User: What chemical problem does a binder face on Small, acid-soluble spore protein tlp, from Bacillaceae?

Advisor: The site is mostly helical and rich in charge, with a few nonpolar and aromatic side chains among the acids and bases. A binder must cover those while finding partners for any polar groups it buries. The structures and binding effects here are all computed, not measured in a laboratory.

User: The binder is a nanobody, with both chains numbered sequentially.

Target: MTHKNNRPRHNRKEEIQNIISDTEENVNRTTEFAKEHGAALSEDEMQQIEKKNEHRKETVQNLKRSLKREK

Starting design: QVQLVESGGGSVQAGGSLRLSCAASGSTSSIKVWGWFRQAPGKEREGVAALNLNLDVSYYANSVKGRFTVSLDNAKNTVYLQMNSLKPEDTALYYCAAEGGNTSKPDRPENYSYWGQGTQVTVSA

The two are predicted to dock like this:
Amino acid sequence: MTHKNNRPRHNRKEEIQNIISDTEENVNRTTEFAKEHGAALSEDEMQQIEKKNEHRKETVQNLKRSLKREK
Amino acid sequence: QVQLVESGGGSVQAGGSLRLSCAASGSTSSIKVWGWFRQAPGKEREGVAALNLNLDVSYYANSVKGRFTVSLDNAKNTVYLQMNSLKPEDTALYYCAAEGGNTSKPDRPENYSYWGQGTQVTVSA
Repeated sequence: MTHKNNRPRHNRKEEIQNIISDTEENVNRTTEFAKEHGAALSEDEMQQIEKKNEHRKETVQNLKRSLKREK
Repeated sequence: QVQLVESGGGSVQAGGSLRLSCAASGSTSSIKVWGWFRQAPGKEREGVAALNLNLDVSYYANSVKGRFTVSLDNAKNTVYLQMNSLKPEDTALYYCAAEGGNTSKPDRPENYSYWGQGTQVTVSA
């Protein structure tokens, strides 16, 4: 049986906020990259970029839920 | 501070291959974008290939896509440019560049803070 560690780590709220900010920036810049270079990208490359951005957006939502639970 | 040293240039006949290397030293953990540029006599410097580690994307100029491949060996802090099916039009001085910031335009030389001195590639007909 495993137990979840319930103790908050030092600076965890700030760490989560920084990860959210960096990940949102990566979504924006990846989107701009795809717009700038899309004519040179294959359909598979575009699909991989879109999938990476979907995962980034999901990560942000999960982290925002975790941030609401931080003390 | 980052210092970059290119190697692997030389002369080759059309259809041949070369692999360029760019070894980084100094504050190498700060590098997030690696770029390869080239400048032929009488032409402006142009972006050839790039890796953006923050965005997890690669860039290739249309003129080299399918022939050139950029790759990174993190353990050696060395980026490579594998150049296949070389053409006389690929003749140029090739530069390695590095940047710590985040950019969506890795083909633009103004987005890079660190530059090597270049290695000559000459492709004869």

How do they meet?

Advisor: In the binder's CDR2, N54 and L55 meet target N26, D56 pairs with target K52, and V57 and Y59 lie against target F33. CDR3 runs along target R29, E32, F33 and E36, while framework K65 pairs with target E45. Each mutant is compared with the incumbent, the best design so far.

User: What is the net effect on binding of S104A, in CDR3?

Advisor: A large predicted loss. Binder S104 nestles against target R29, E32 and F33, and with alanine no reliable complex emerges. Only a hydroxyl is removed, which suggests that it matters in these partly charged surroundings.

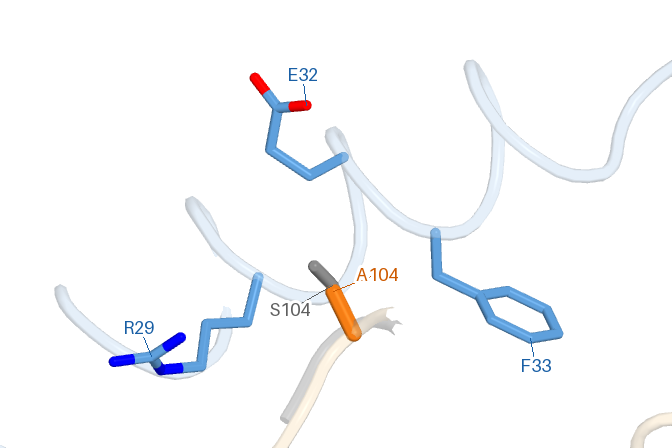
S104A overlaid on the earlier pose near target R29, E32 and F33, with the old side chain gray, the new orange and target residues blue. Each close-up shows one of several predicted models, with close polar atoms joined by dashes; the text goes by what most predictions agree on, which may be fewer bonds.

User: Claim: the CDR2 mutant D56T with Y59D binds better than the incumbent. Agree or disagree?

Advisor: Disagree; it is predicted to bind far worse. Binder D56 forms a salt bridge with target K52, and Y59 rests on target F33 and H37. The mutant has no dependable pose, and either the lost charge pair or the lost ring could be responsible.

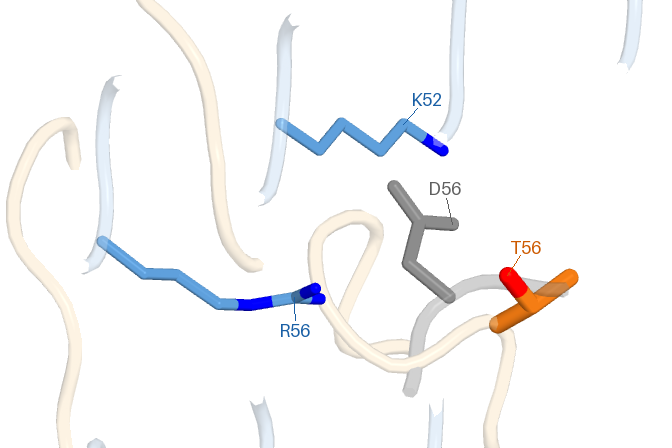
D56T with target K52 and R56.

User: What verdict would you give Y59R with S104R?

Advisor: Strongly unfavourable in the prediction, with no convincing placement. Both binder positions touch target F33, and long cations may fit poorly there, but their effects cannot be separated.

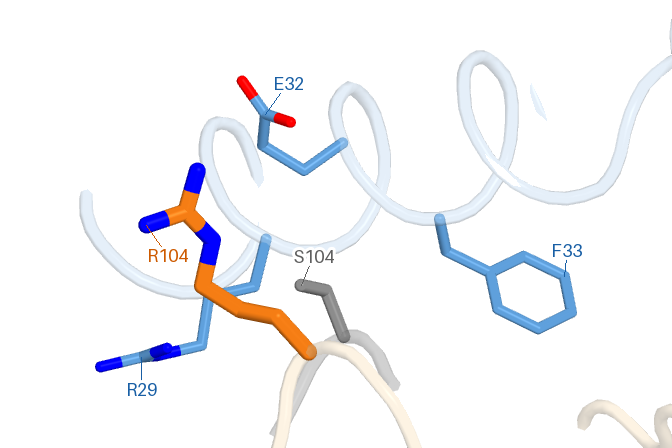
S104R on the earlier pose, beside target R29, E32 and F33.

User: What is the net effect of N102D, in CDR3?

Advisor: A large computed loss, leaving the binding mode uncertain. Binder N102 hydrogen-bonds to target N26 and leans on R29. Aspartate keeps the shape but cannot donate a hydrogen bond, and its charge may be unwelcome near target E25.

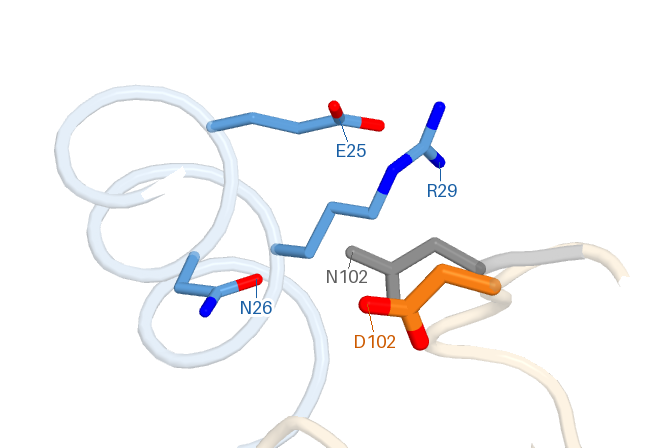
N102D on the earlier pose, beside target E25, N26 and R29.

User: Claim: L55Y with D56Y improves on the incumbent. Agree?

Advisor: Disagree; predicted binding is far worse, with no settled pose. Binder L55 fits against target N26 and R29, its backbone bonding to target R56. Two rings may crowd this stretch, and the salt bridge to target K52 is no longer possible.

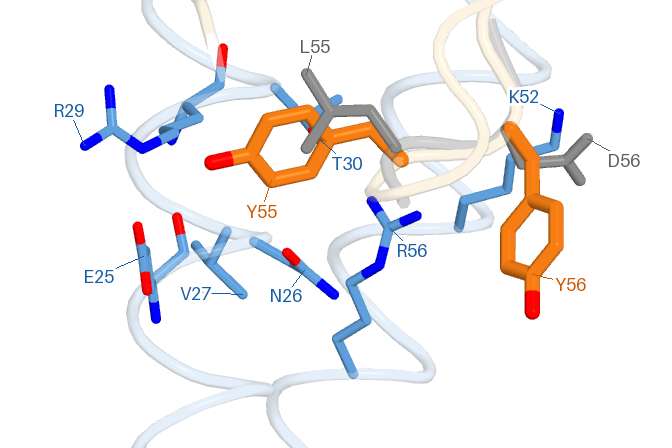
L55Y and D56Y on the earlier pose, with target residues including N26, R29, K52 and R56.

User: Your verdict on L55F with N102D?

Advisor: Strongly unfavourable, as modelled, and the complex is ill defined. Both original side chains touch target N26 and R29. N102D alone already causes a large loss, so this says little about phenylalanine.

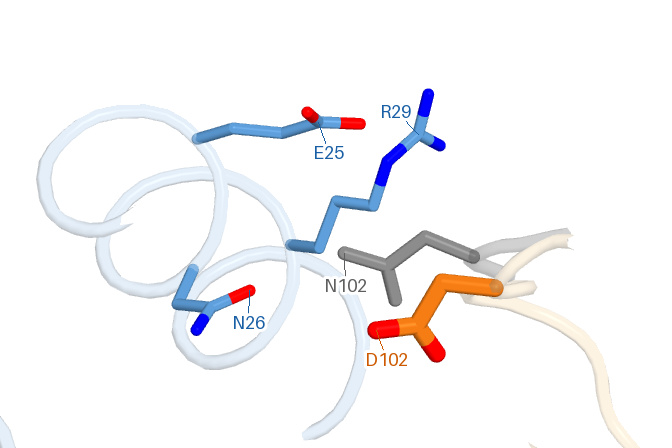
N102D on the earlier pose, near target E25, N26 and R29.

User: What does S104G do to binding overall?

Advisor: It brings a large predicted loss and no trustworthy pose. Glycine removes the side chain that meets target R29, E32 and F33. Taken with alanine, this suggests that smallness is not enough and the hydroxyl counts.

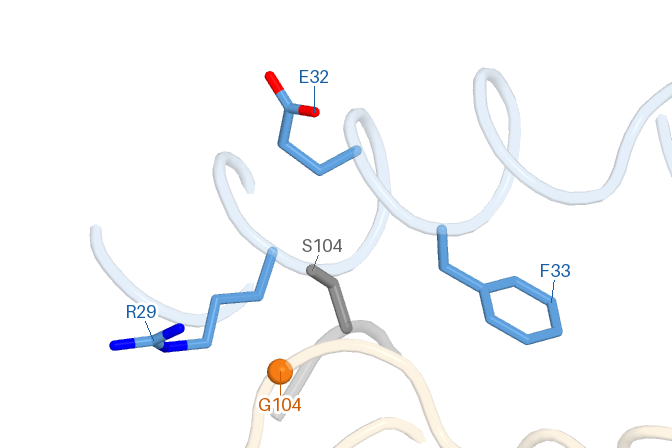
S104G on the earlier pose, beside target R29, E32 and F33.

User: Claim: S58T in CDR2 with T103S in CDR3 makes a better binder. Agree?

Advisor: Disagree; it is expected to bind worse, and its placement is uncertain. Binder S58 only grazes target F33, as T103 does target R29. Such faint contacts do not explain the loss.

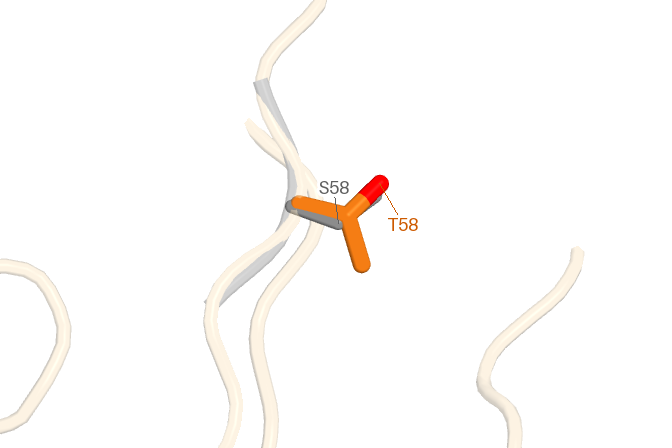
S58T on the earlier pose, with no target residue close enough to draw.

User: What verdict for K105R with D107E, both in CDR3?

Advisor: Favourable; predicted binding goes up, and this becomes the incumbent. Binder K105 hardly reaches target E36 and H37, whereas arginine lies against E36 and forms a salt bridge. Binder D107 only brushes target H37, whereas glutamate hydrogen-bonds to it. Extra reach plausibly helps both, though neither can take the credit alone.

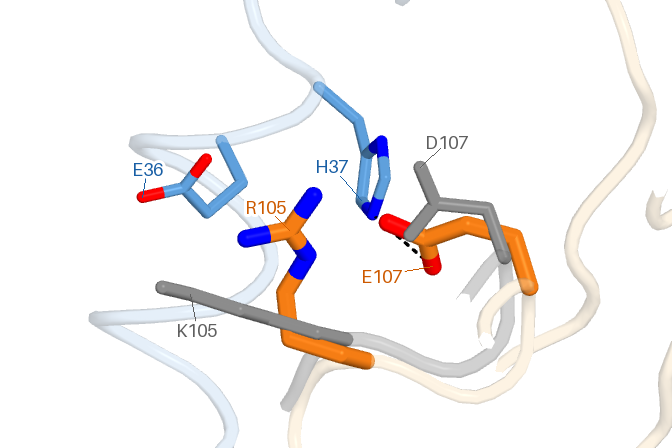
K105R and D107E with target E36 and H37.

User: What is the net effect of S58T with E107D?

Advisor: A large predicted loss, without a credible pose. Shortening binder E107 may break its hydrogen bond to target H37. However, S58T, at the fringe of target F33, now appears in two losing mutants and could be the cause.

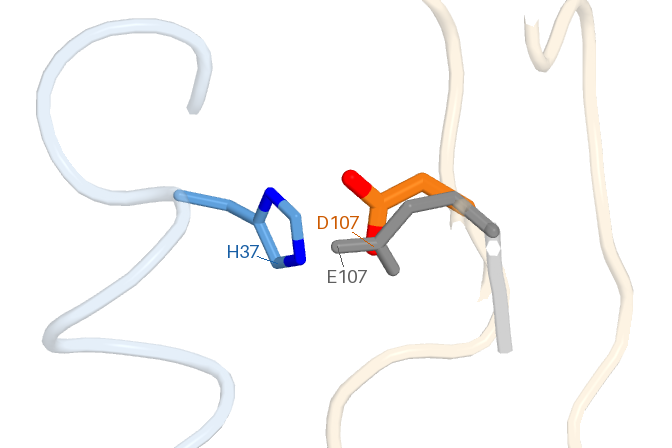
E107D with target H37.

User: Claim: S58L with N102R beats the incumbent. Agree?

Advisor: Disagree; it is computed to bind far worse, with no clear docking. Arginine replaces the binder amide that bonds to target N26 and may repel target R29. Leucine also adds bulk at a marginal position, so the cause is unresolved.

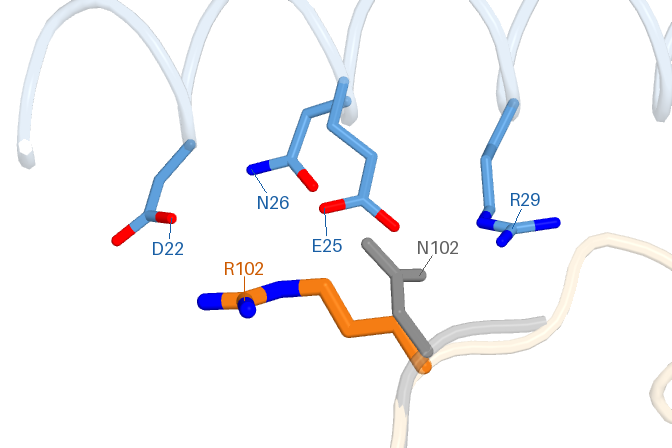
N102R on the earlier pose, beside target D22, E25, N26 and R29.

User: How would you judge L55I with N102S?

Advisor: Strongly unfavourable; predicted binding falls and the pose is unreliable. Isoleucine branches closer to the backbone than leucine, and serine is shorter than asparagine. Either could spoil the fit against target N26 and R29.

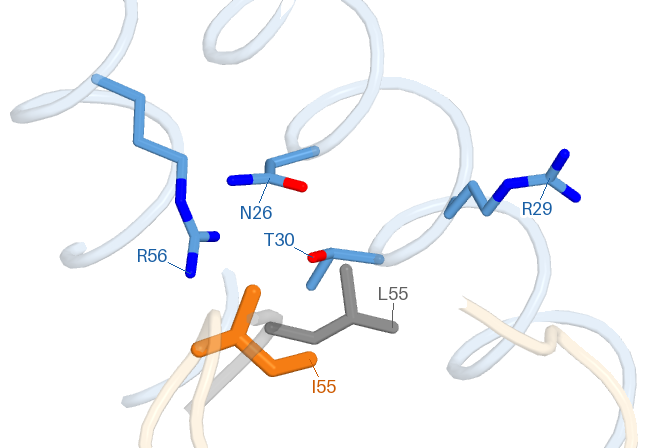
L55I on the earlier pose, beside target N26, R29, T30 and R56.

User: What is the net effect of P106L with E107D, in CDR3?

Advisor: A predicted gain, giving a new incumbent. Leucine keeps proline's contact with target F33 and adds a backbone hydrogen bond to target H37, perhaps because it frees the backbone from proline's ring. Binder D107 now rests against H37 in place of glutamate's hydrogen bond.

The surroundings shift too. Binder Y59 leaves target F33 for A40, framework N62 bonds to the backbone of target A39, and binder N102 trades packing on target R29 for a backbone hydrogen bond. Binder R105 loses its salt bridge to target E36. The gain belongs to the two mutations together.

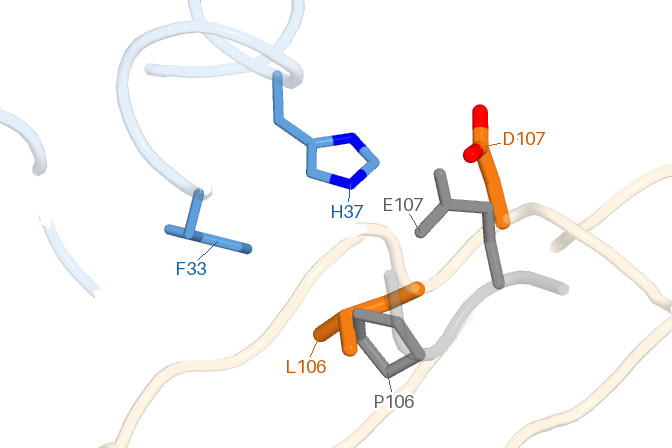
P106L and E107D with target F33 and H37.

User: Claim: Y59F with L106H is the better binder. Agree?

Advisor: Disagree; predicted binding is far worse, and no firm pose remains. Binder Y59, against target H37 and A40, loses its hydroxyl, while a polar ring replaces the leucine on target F33. Either might be costly.

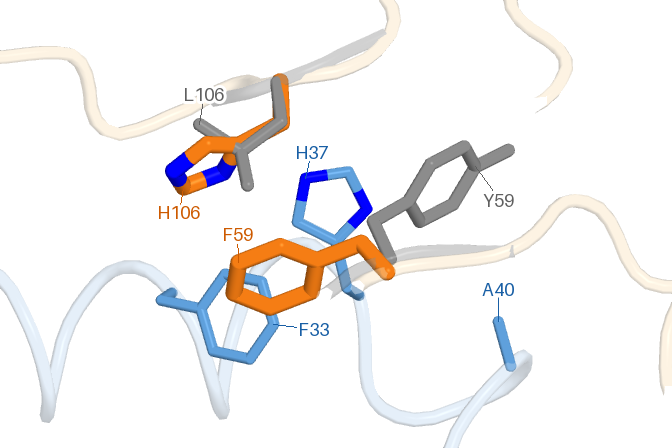
Y59F and L106H on the earlier pose, beside target F33, H37 and A40.

User: Your verdict on D107T?

Advisor: Favourable; modelled binding rises, and the mutant takes over as incumbent. Threonine lies against target H37 as aspartate does, but its neighbours rearrange. Binder R105 forms salt bridges with target E32 and E36, giving up a backbone bond to E36 and contact with H37. Binder S104 exchanges a hydrogen bond to target E36 for one to the backbone of R29. Removing a negative charge near these glutamates may free the arginine to engage them.

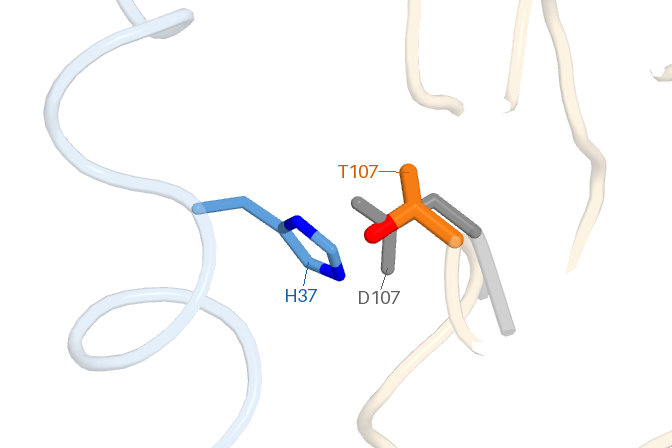
D107T with target H37.

User: What is the net effect of reverting with L106P?

Advisor: A large predicted loss, with the binder no longer reliably placed. Binder L106 covers target F33 and makes a backbone bond to H37. Proline has no backbone NH and stiffens the loop. It is tolerated in earlier designs, so the need for leucine seems to depend on its present neighbours.

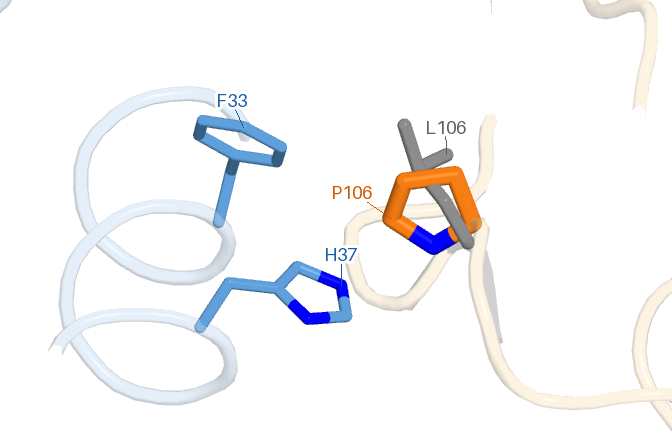
L106P on the earlier pose, beside target F33 and H37.

User: Claim: L55A with R105K binds better than the incumbent. Agree?

Advisor: Disagree; it is expected to bind far worse, with no stable placement. Alanine offers less surface to target N26 and R29, and lysine may not span target E32 and E36 as arginine does. Their shares are unknown.

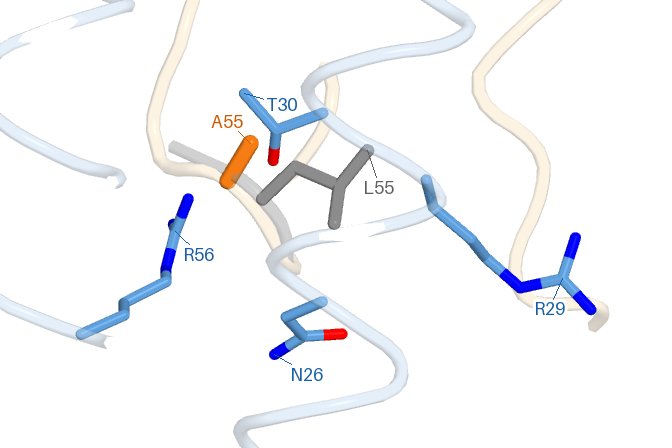
L55A on the earlier pose, beside target N26, R29, T30 and R56.

User: What verdict would you give Y59H with S104R?

Advisor: Strongly unfavourable in the prediction, with the pose in doubt. Binder S104 now hydrogen-bonds to target E32 and the backbone of R29, in a niche probably too tight for arginine. Histidine may also cover target H37 and A40 less well than tyrosine.

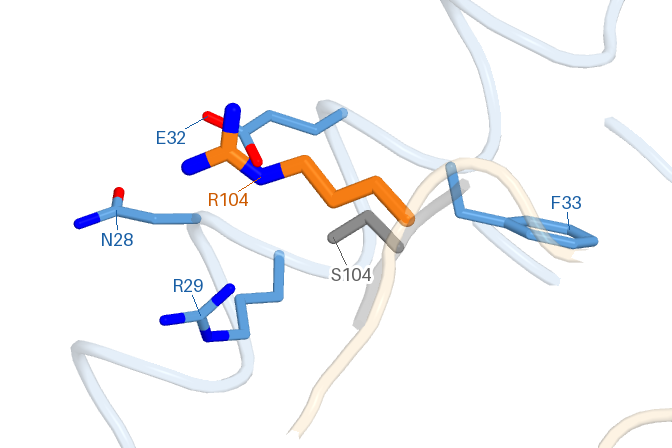
S104R on the earlier pose, beside target N28, R29, E32 and F33.

User: Which design is best overall?

Advisor: The one carrying K105R, P106L and D107T. It is predicted to bind far better than the start, with a confidently modelled interface.

Final design: QVQLVESGGGSVQAGGSLRLSCAASGSTSSIKVWGWFRQAPGKEREGVAALNLNLDVSYYANSVKGRFTVSLDNAKNTVYLQMNSLKPEDTALYYCAAEGGNTSRLTRPENYSYWGQGTQVTVSA

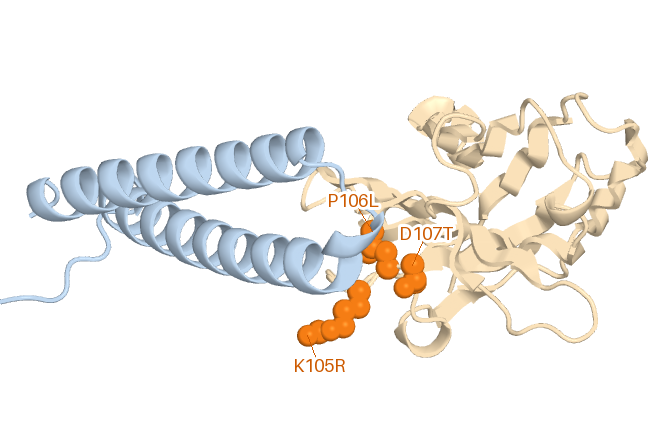
The final complex, target pale blue and binder pale orange, with side chains that differ from the start as orange spheres.

User: What does this target want from a binder?

Advisor: The predictions favor nonpolar cover for target F33, from binder V57 and L106, surrounded by matched polar groups. In CDR3 they favor an amide at 102 for target N26, a small hydroxyl at 104, arginine at 105 for target E32 and E36, and neutral threonine at 107 against target H37. Binder R108 also pairs with target E36.

Elsewhere, the favored design keeps binder L55 against target N26 and R29, D56 paired with target K52, Y59 on target H37 and A40, and K65 paired with target E45. Positions 55, 56 and 59 change only in double mutants, so their individual requirements are less certain.

The clearest things to avoid are aspartate at binder position 102, losing the hydroxyl at 104, and proline at 106 in the final loop.